The starting design is a 119-residue nanobody paired with the ribonuclease P protein component from Eubacteriales, part of the enzyme that trims precursor tRNA. How does it sit on this target? The modelling gives it no reliable placement, so we begin without contacts to reason from. All structures here, and all judgements of whether binding rises, falls or holds, are computed rather than measured.

Target sequence: MKFTTSLKKNHEFKRVYTRGKSVASSHVVLYCLKNGYNANRLGITVGSKVGNAVIRNRVRRRLKEIYRISEDMFSKGWDLVLVSRVRAGEADFKEIRSDFLQVAAKLGLVKQPGLKKEC

Starting nanobody: QVKLQESGGGLVQPGESLTLSCAVSVRISDDFMMGWYRQAPGKQREMVASIAFGDQIFYLDSVKGRFTVSRDNTKNTVKLQMNSLKPEDTAIYYCNAANPGITGRPDYWGQGTQVTVSS

Predicted starting complex, target first:
Amino acid sequence: MKFTTSLKKNHEFKRVYTRGKSVASSHVVLYCLKNGYNANRLGITVGSKVGNAVIRNRVRRRLKEIYRISEDMFSKGWDLVLVSRVRAGEADFKEIRSDFLQVAAKLGLVKQPGLKKEC
Amino acid sequence: QVKLQESGGGLVQPGESLTLSCAVSVRISDDFMMGWYRQAPGKQREMVASIAFGDQIFYLDSVKGRFTVSRDNTKNTVKLQMNSLKPEDTAIYYCNAANPGITGRPDYWGQGTQVTVSS
């Protein structure tokens, strides 16, 4: 990751969930909250209903990888929480990635030509 | 229409326990945050306990360790176990389902159930 670190603490997730904006898709929900830094922080949530520990760890790794390969497209200054929905446990990597890019675009997190920053 | 109905409130002595229950009339999206808020006379409504997607749980600091929130998806219910009740816990308790989607979709609220802890 180039400009993104992890959200780790429970209160950091709580702030994003309660004060942030979000968009849901079939496989993921993405939350965003402006953080005031020239960097991003990423939290990943995979619920117990997605599957056993092996399945949940696989989905977590896939979500992290999807963000990592897309990181350069993102505006800086965001705390992000990427949530796996139940369908992501059985979904193809490309399906999850497509949903992720769609929800990120709807939130205005993807950089636009001409150097605008948005959420 | 989605309706939330609280039950289990009442008058108790300090140190006693109550269990609040919230029945949801129809299935709601699995990406809703479910939880409990309370409002004491002359105070603002505050979040008491919440279950986010992915089974992350948040508590108000003053109730942590005394209250436990849980969700039973098979019965479409959310419960709040309140132990070691104190007079400052006296309030109307509301069940809430918060939609994490795009701005403009409504949250759902119950009518409230009174909890009174005698001073």

Residues are numbered sequentially along each chain, not by an antibody scheme. Target residues are always labelled as such; all others are the nanobody's. Each variant is built on and compared with the best design so far, called the reference.

## Variant 1: Two CDR2 rings

F53V+F58Y shrinks one phenylalanine and adds a hydroxyl to another, neither with known contacts. Does binding go down?

Prediction: Yes, it goes down. The variant also lacks a reliable pose, so no contact explains the loss. The start remains the reference.

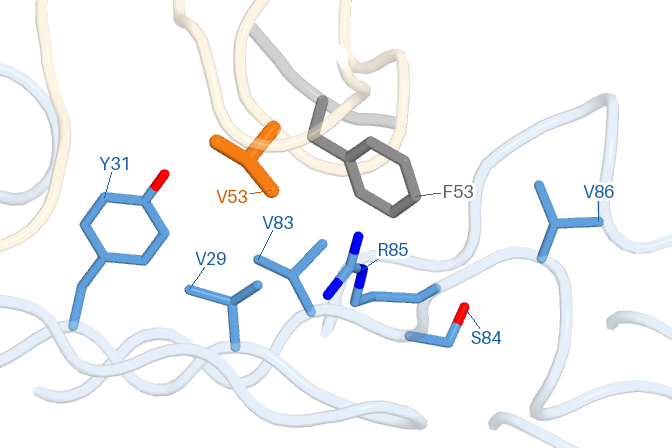
F53V near target V29, Y31, V83 and R85, with the old side chain gray, the new one orange and target residues blue. The close-ups each come from a single predicted structure, whose polar contacts are dashed; the text follows the consensus of the predictions, so the two can differ.

## Variant 2: CDR1 and CDR2

S29N+M33L+F58L puts an amide and a leucine in CDR1 and trades a CDR2 ring for leucine. Is this variant going to bind worse?

Prediction: Yes, worse. Its placement stays uncertain, and we cannot apportion the blame.

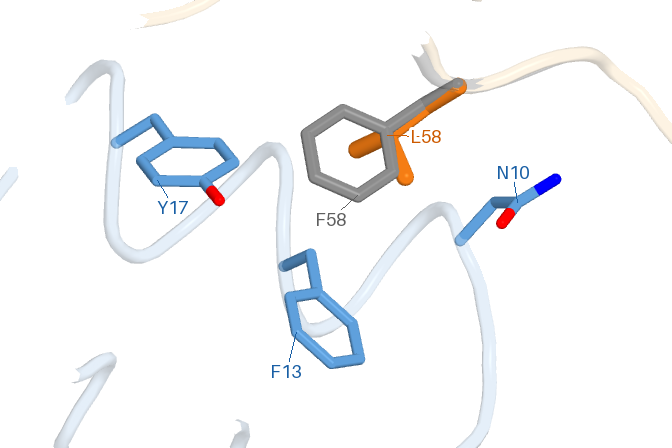
F58L near target N10, F13 and Y17, with the old binder overlaid on the new pose.

## Variant 3: A CDR3 glycine

G101T puts a branched side chain where there was none. Would that count as affinity maturation?

Prediction: No, affinity erodes. Threonine allows fewer backbone shapes than glycine, but without a dependable pose the cause is unknown.

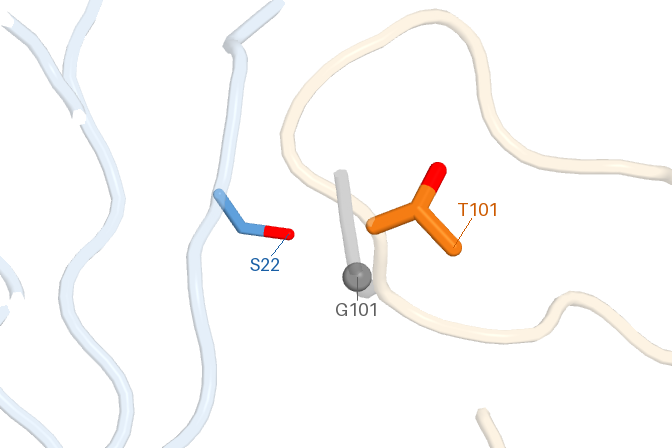
G101T near target S22.

## Variant 4: Moving a charge

D55W+P100D swaps a CDR2 acid for a large ring and a CDR3 proline for an acid. What happens to binding?

Prediction: It probably deteriorates. The target is rich in lysine and arginine, but relocating this negative charge yields no settled interface.

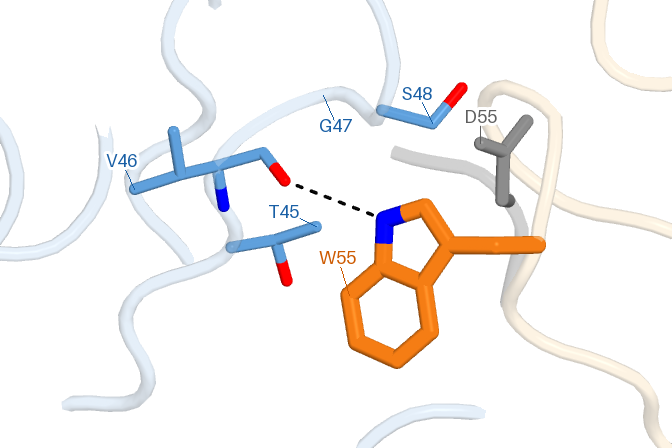
D55W near target T45, V46, G47 and S48.

## Variant 5: Long polar side chains

G54Q+P100R replaces a CDR2 glycine and the CDR3 proline, both residues that shape loops. Does binding drop?

Prediction: Yes, it drops. No trustworthy pose emerges to show which substitution is responsible.

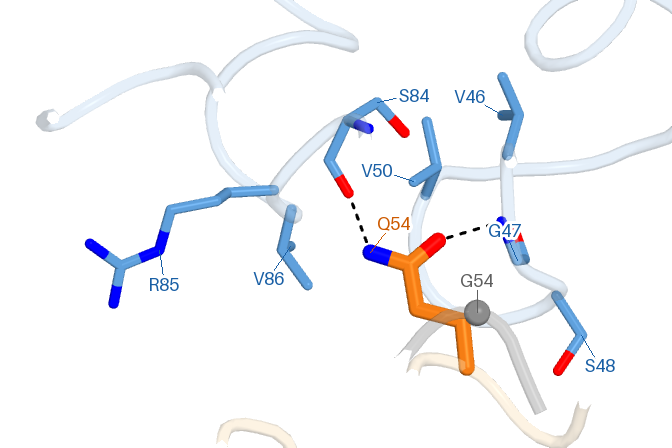
G54Q near target V46, G47, S48 and R85.

## Variant 6: Tyrosines and a leucine

F53Y+P100Y+I102L places tyrosines in CDR2 and CDR3 and moves the branch point of a greasy CDR3 side chain. Will it bind less well?

Prediction: Yes, less well. Tyrosine is common at antibody interfaces, yet this variant finds no definite site.

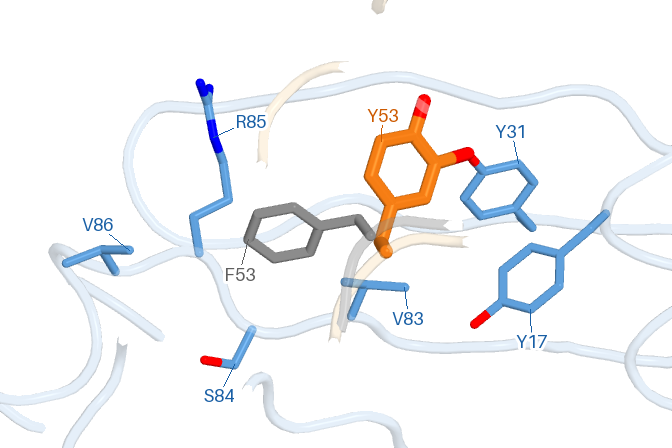
F53Y near target Y17, Y31, V83 and R85.

## Variant 7: Redistributing bulk

D55G+F58L+G101H removes an acid and a ring from CDR2 and adds histidine to CDR3. Does this mature affinity?

Prediction: No, it erodes affinity. The complex remains too uncertain to interpret.

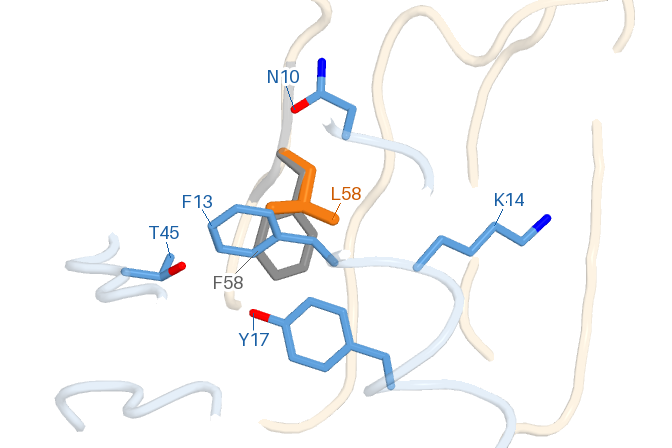
F58L near target N10, F13, K14 and Y17, with the old binder overlaid.

## Variant 8: Arginine in CDR2

G54R turns the smallest residue into a long, positive one. How does binding respond?

Prediction: It probably weakens. Added bulk or lost backbone freedom could be the cause, though there is no firm pose to check.

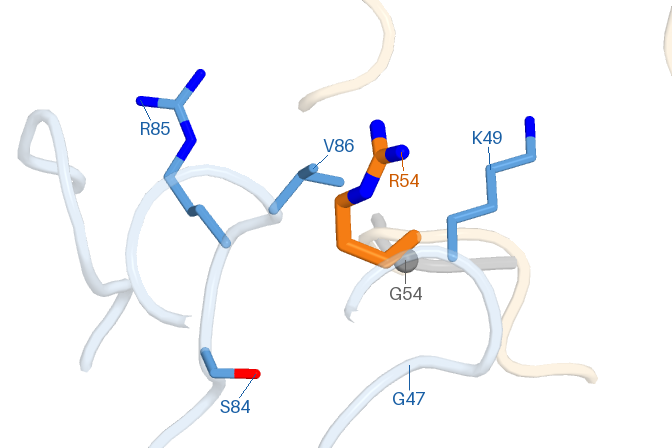
G54R near target G47, K49 and R85, with the old binder overlaid.

## Variant 9: Position 58 alone

F58T exchanges a CDR2 aromatic ring for a small polar group. Does binding fall?

Prediction: Yes, it falls. This single substitution suggests that phenylalanine is useful here, although its partners are unresolved.

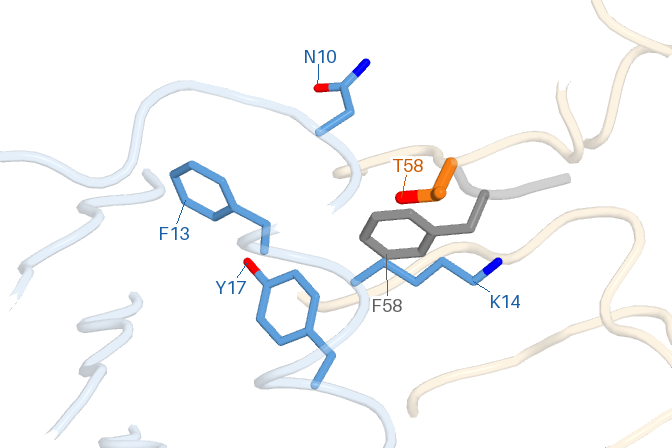
F58T near target N10, F13, K14 and Y17.

## Variant 10: An amide and a ring

D55Q+P100F neutralizes the CDR2 acid and makes position 100 in CDR3 aromatic. Is this variant going to bind worse?

Prediction: Yes, worse, again without a credible placement. The start is still the reference.

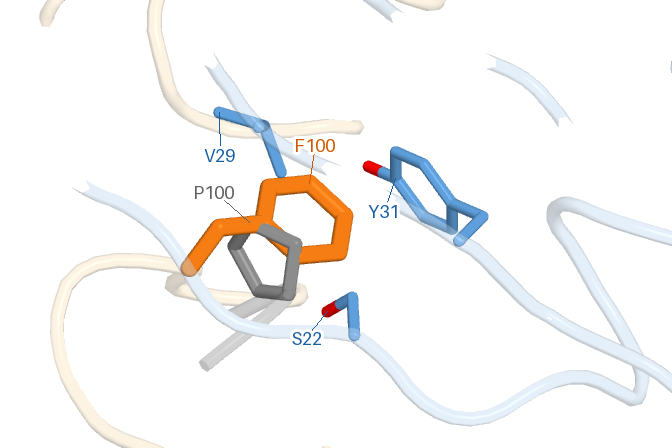
P100F near target S22, V29 and Y31.

## Variant 11: Position 102 alone

I102S exchanges a greasy CDR3 side chain, with no known partners, for a small polar one. Would you call it affinity-maturing?

Prediction: Yes, affinity rises by a large margin, and I102S becomes the reference. A well-defined pose appears, with the backbone of S102 hydrogen-bonded to target Y31. That bond needs no serine hydroxyl, so the gain may come from shedding isoleucine's bulk and letting the loop settle.

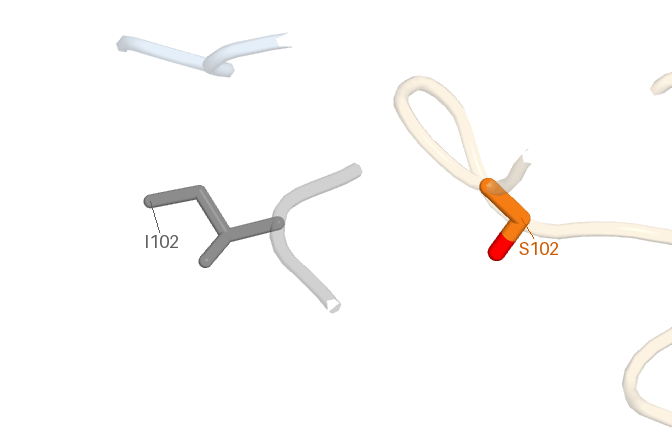
I102S, with the old binder overlaid and no target residue close enough to draw.

## Variant 12: Moving a methionine

M34L+Q56M alters M34 in CDR1, which has no lasting target contact, and Q56 in CDR2, which rests against target F13. What happens to binding?

Prediction: It probably deteriorates, and the reference stands. L34 stays out of the interface, while M56 spreads across target F13, Y17 and T45. D31 gains a salt bridge to target R85, but D30 loses its own, along with a hydrogen bond to the backbone of target V86. With gains and losses mixed, the contacts do not explain the decline.

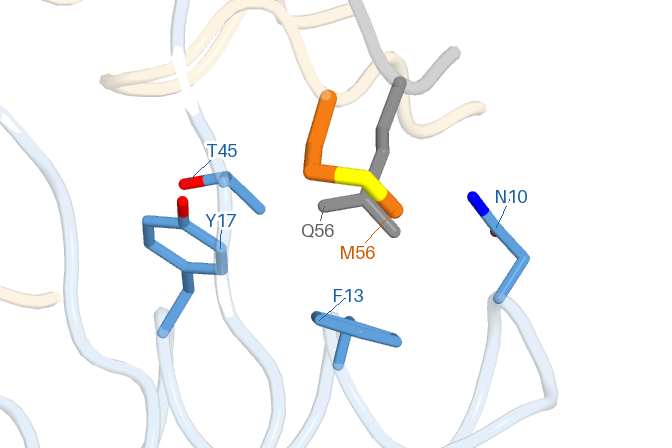
Q56M near target N10, F13, Y17 and T45.

## Variant 13: CDR2 and CDR3

F53P+Q56M+P100T changes three residues. F53 lies against target Y17, Y31 and V83; Q56 meets target F13; and P100 grazes target A24, V29, Y31 and R85. Does binding go down?

Prediction: No, it goes up, and this variant becomes the reference. The pose shifts. P53 presses against target Y17 and hydrogen-bonds to it through its backbone, M56 covers target F13, Y17 and T45, and the backbone of T100 bonds to target S22. D55 now reaches target G47 and S48, while I28 and D30 give up backbone bonds to target K49.

Flexible, nonpolar methionine plausibly suits the aromatic patch. But Q56M also appears in variant 12, which loses, so credit belongs to the combination.

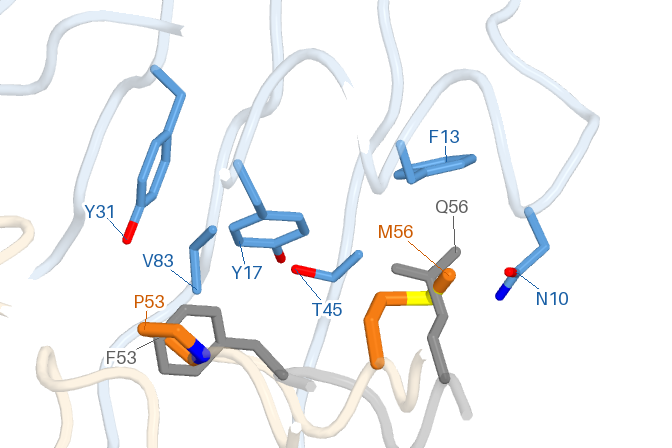
F53P and Q56M near target F13, Y17, Y31, T45 and V83.

## Variant 14: Two hydroxyl-bearing residues

S29T+Y59L alters S29 in CDR1, which hydrogen-bonds to target R85, and Y59 in CDR2, which brushes target K14. Will it bind worse?

Prediction: No, about equally, so the reference is unchanged. Neither new residue holds a target contact. D30 moves its salt bridge from target R85 to target K49, and R105 gains bonds to the backbone of target Y17 and G20. These exchanges may roughly cancel the losses.

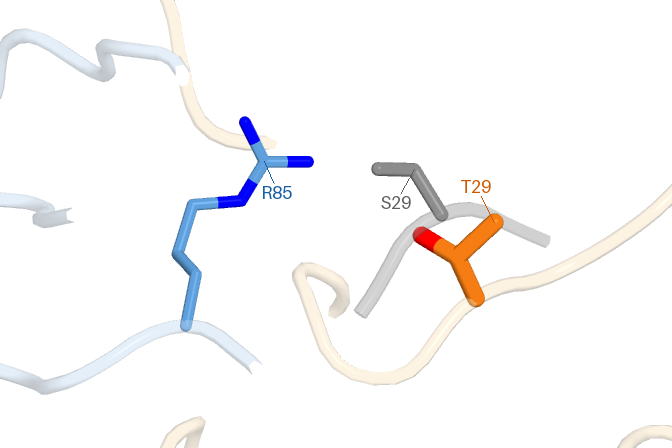
S29T near target R85.

## Variant 15: Positions 32 and 106

F32W+P106T enlarges a CDR1 ring and replaces a CDR3 proline. Neither old residue consistently touches the target. Is this an affinity-maturing change?

Prediction: Yes, it matures affinity, and both substitutions join the reference. W32 and T106 make no stable target contacts either. Instead, T100 settles against target S22, and D30 leaves target R85 and V86 to lie along target K49 and form a salt bridge with it.

The effect is presumably indirect, through loop shape. D30 switches partners in variant 14 without a net gain, so that switch alone is a doubtful explanation.

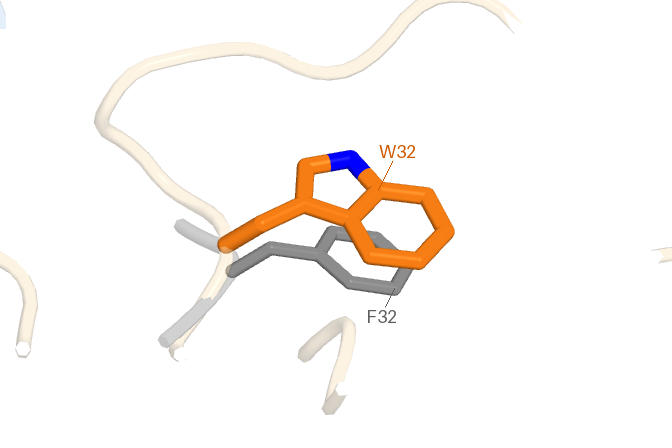
F32W, with no target residue close enough to draw.

## Variant 16: An acid in CDR3

G101D adds a charged side chain to a glycine whose backbone hydrogen-bonds with the backbone of target A24. What happens to binding?

Prediction: It probably stays level, and the reference keeps glycine. The bond survives and aspartate adds no contact. This position apparently works through its main chain, though G101T in the starting design warns that not every side chain need fit.

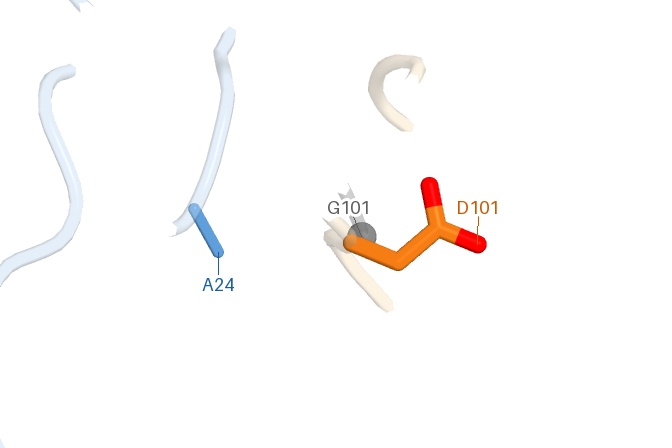
G101D near target A24.

## Variant 17: Positions 54, 58 and 105

G54N+F58Y+R105L touches two loops. In CDR2, G54 skims target T45, V46, G47 and V83, while F58 nestles against target N10, F13, K14 and Y17. In CDR3, R105 hydrogen-bonds to the backbone of target Y17. Does binding go down?

Prediction: Yes, steeply, and the variant is set aside. The pose is no longer reliable. Asparagine may crowd a close approach, tyrosine may bring a hydroxyl into a snug site, and leucine cannot make arginine's side-chain bonds. Any of these could contribute.

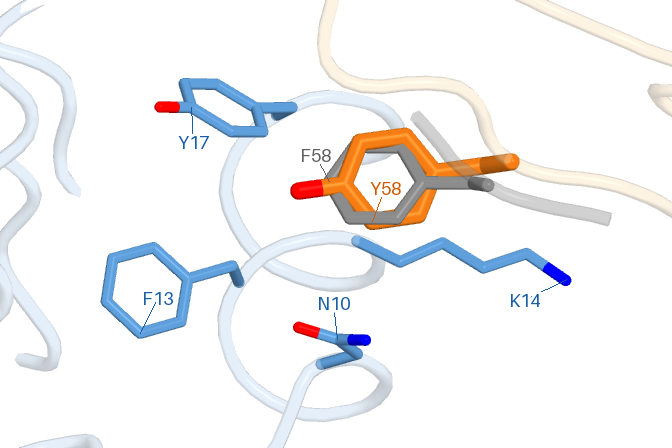
F58Y near target N10, F13, K14 and Y17.

## Variant 18: Polar residues in CDR2

M56H+F58Q replaces M56, which covers target F13, Y17 and T45, and F58, which covers target N10, F13, K14 and Y17. Is this variant going to bind worse?

Prediction: Yes, far worse, and the reference stays. H56 only grazes target Y17 and T45, and Q58 retains just target K14. Neither reaches target F13, and D55 loses its hold on target G47 and S48. The likely lesson is that this aromatic face needs nonpolar cover, although the two substitutions cannot be separated.

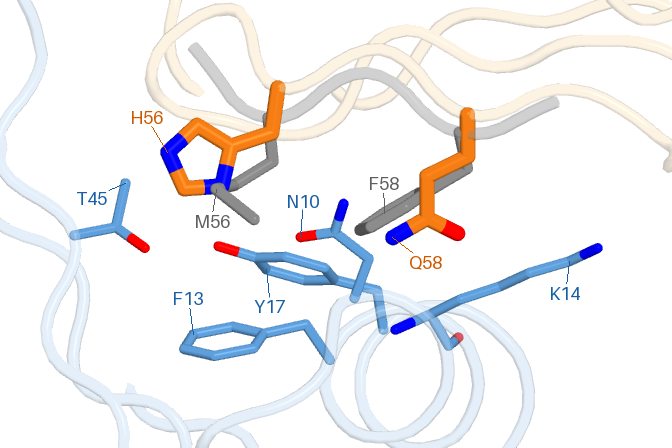
F58Q and M56H near target N10, F13, K14, Y17 and T45.

## Variant 19: A CDR3 hydroxyl

S102A removes the hydroxyl from S102, whose backbone now hydrogen-bonds to target K106. Does that mature affinity?

Prediction: No, affinity stays flat, and the reference keeps serine. Alanine makes the same backbone bond. This supports the inference that small size matters more here than the hydroxyl.

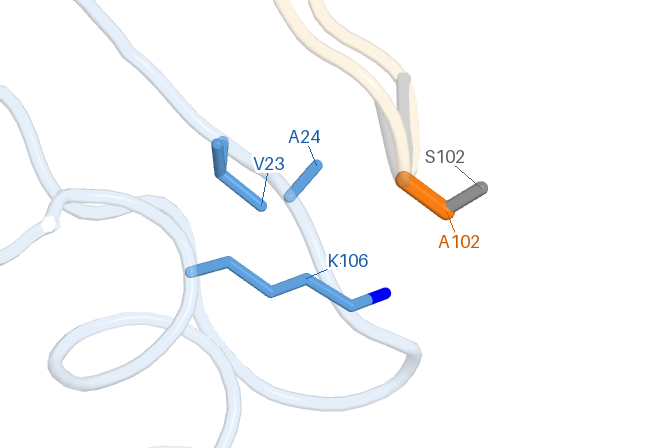
S102A near target V23, A24 and K106.

## What this target wants

The best design overall is variant 15, carrying F32W+F53P+Q56M+P100T+I102S+P106T. It has a well-defined modelled interface and is predicted to bind far better than the start.

Final nanobody: QVKLQESGGGLVQPGESLTLSCAVSVRISDDWMMGWYRQAPGKQREMVASIAPGDMIFYLDSVKGRFTVSRDNTKNTVKLQMNSLKPEDTAIYYCNAANTGSTGRTDYWGQGTQVTVSS

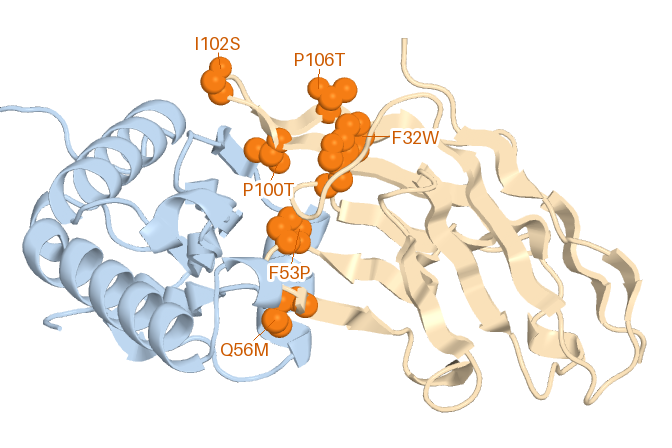
The final complex, with the target pale blue, the binder pale orange and side chains that differ from the start as orange spheres.

The predictions favor nonpolar cover for the target helix bearing F13, K14 and Y17. Phenylalanine at 58 and methionine at 56 supply it, helped by M33, A52, P53 and framework M47. Every variant that replaces F58 fares worse.

Along the target strand from S22 to A24, they favor compact CDR3 residues. T100 bonds to target S22 and lies against target V23, A24 and V29, while position 101 pairs backbones with target A24. Serine or alanine serves at 102, bonding through its backbone to target K106.

Around these patches, the modelled interface uses polar partners: D30 with target K49, D31 with target R85, D55 with target S48, and R105 with the backbone of target Y17.

The predictions argue against bulk at 102, against making 56 and 58 polar together, and against replacing G54. They also favor keeping W32 and T106 as a pair, even though neither holds a contact with the target.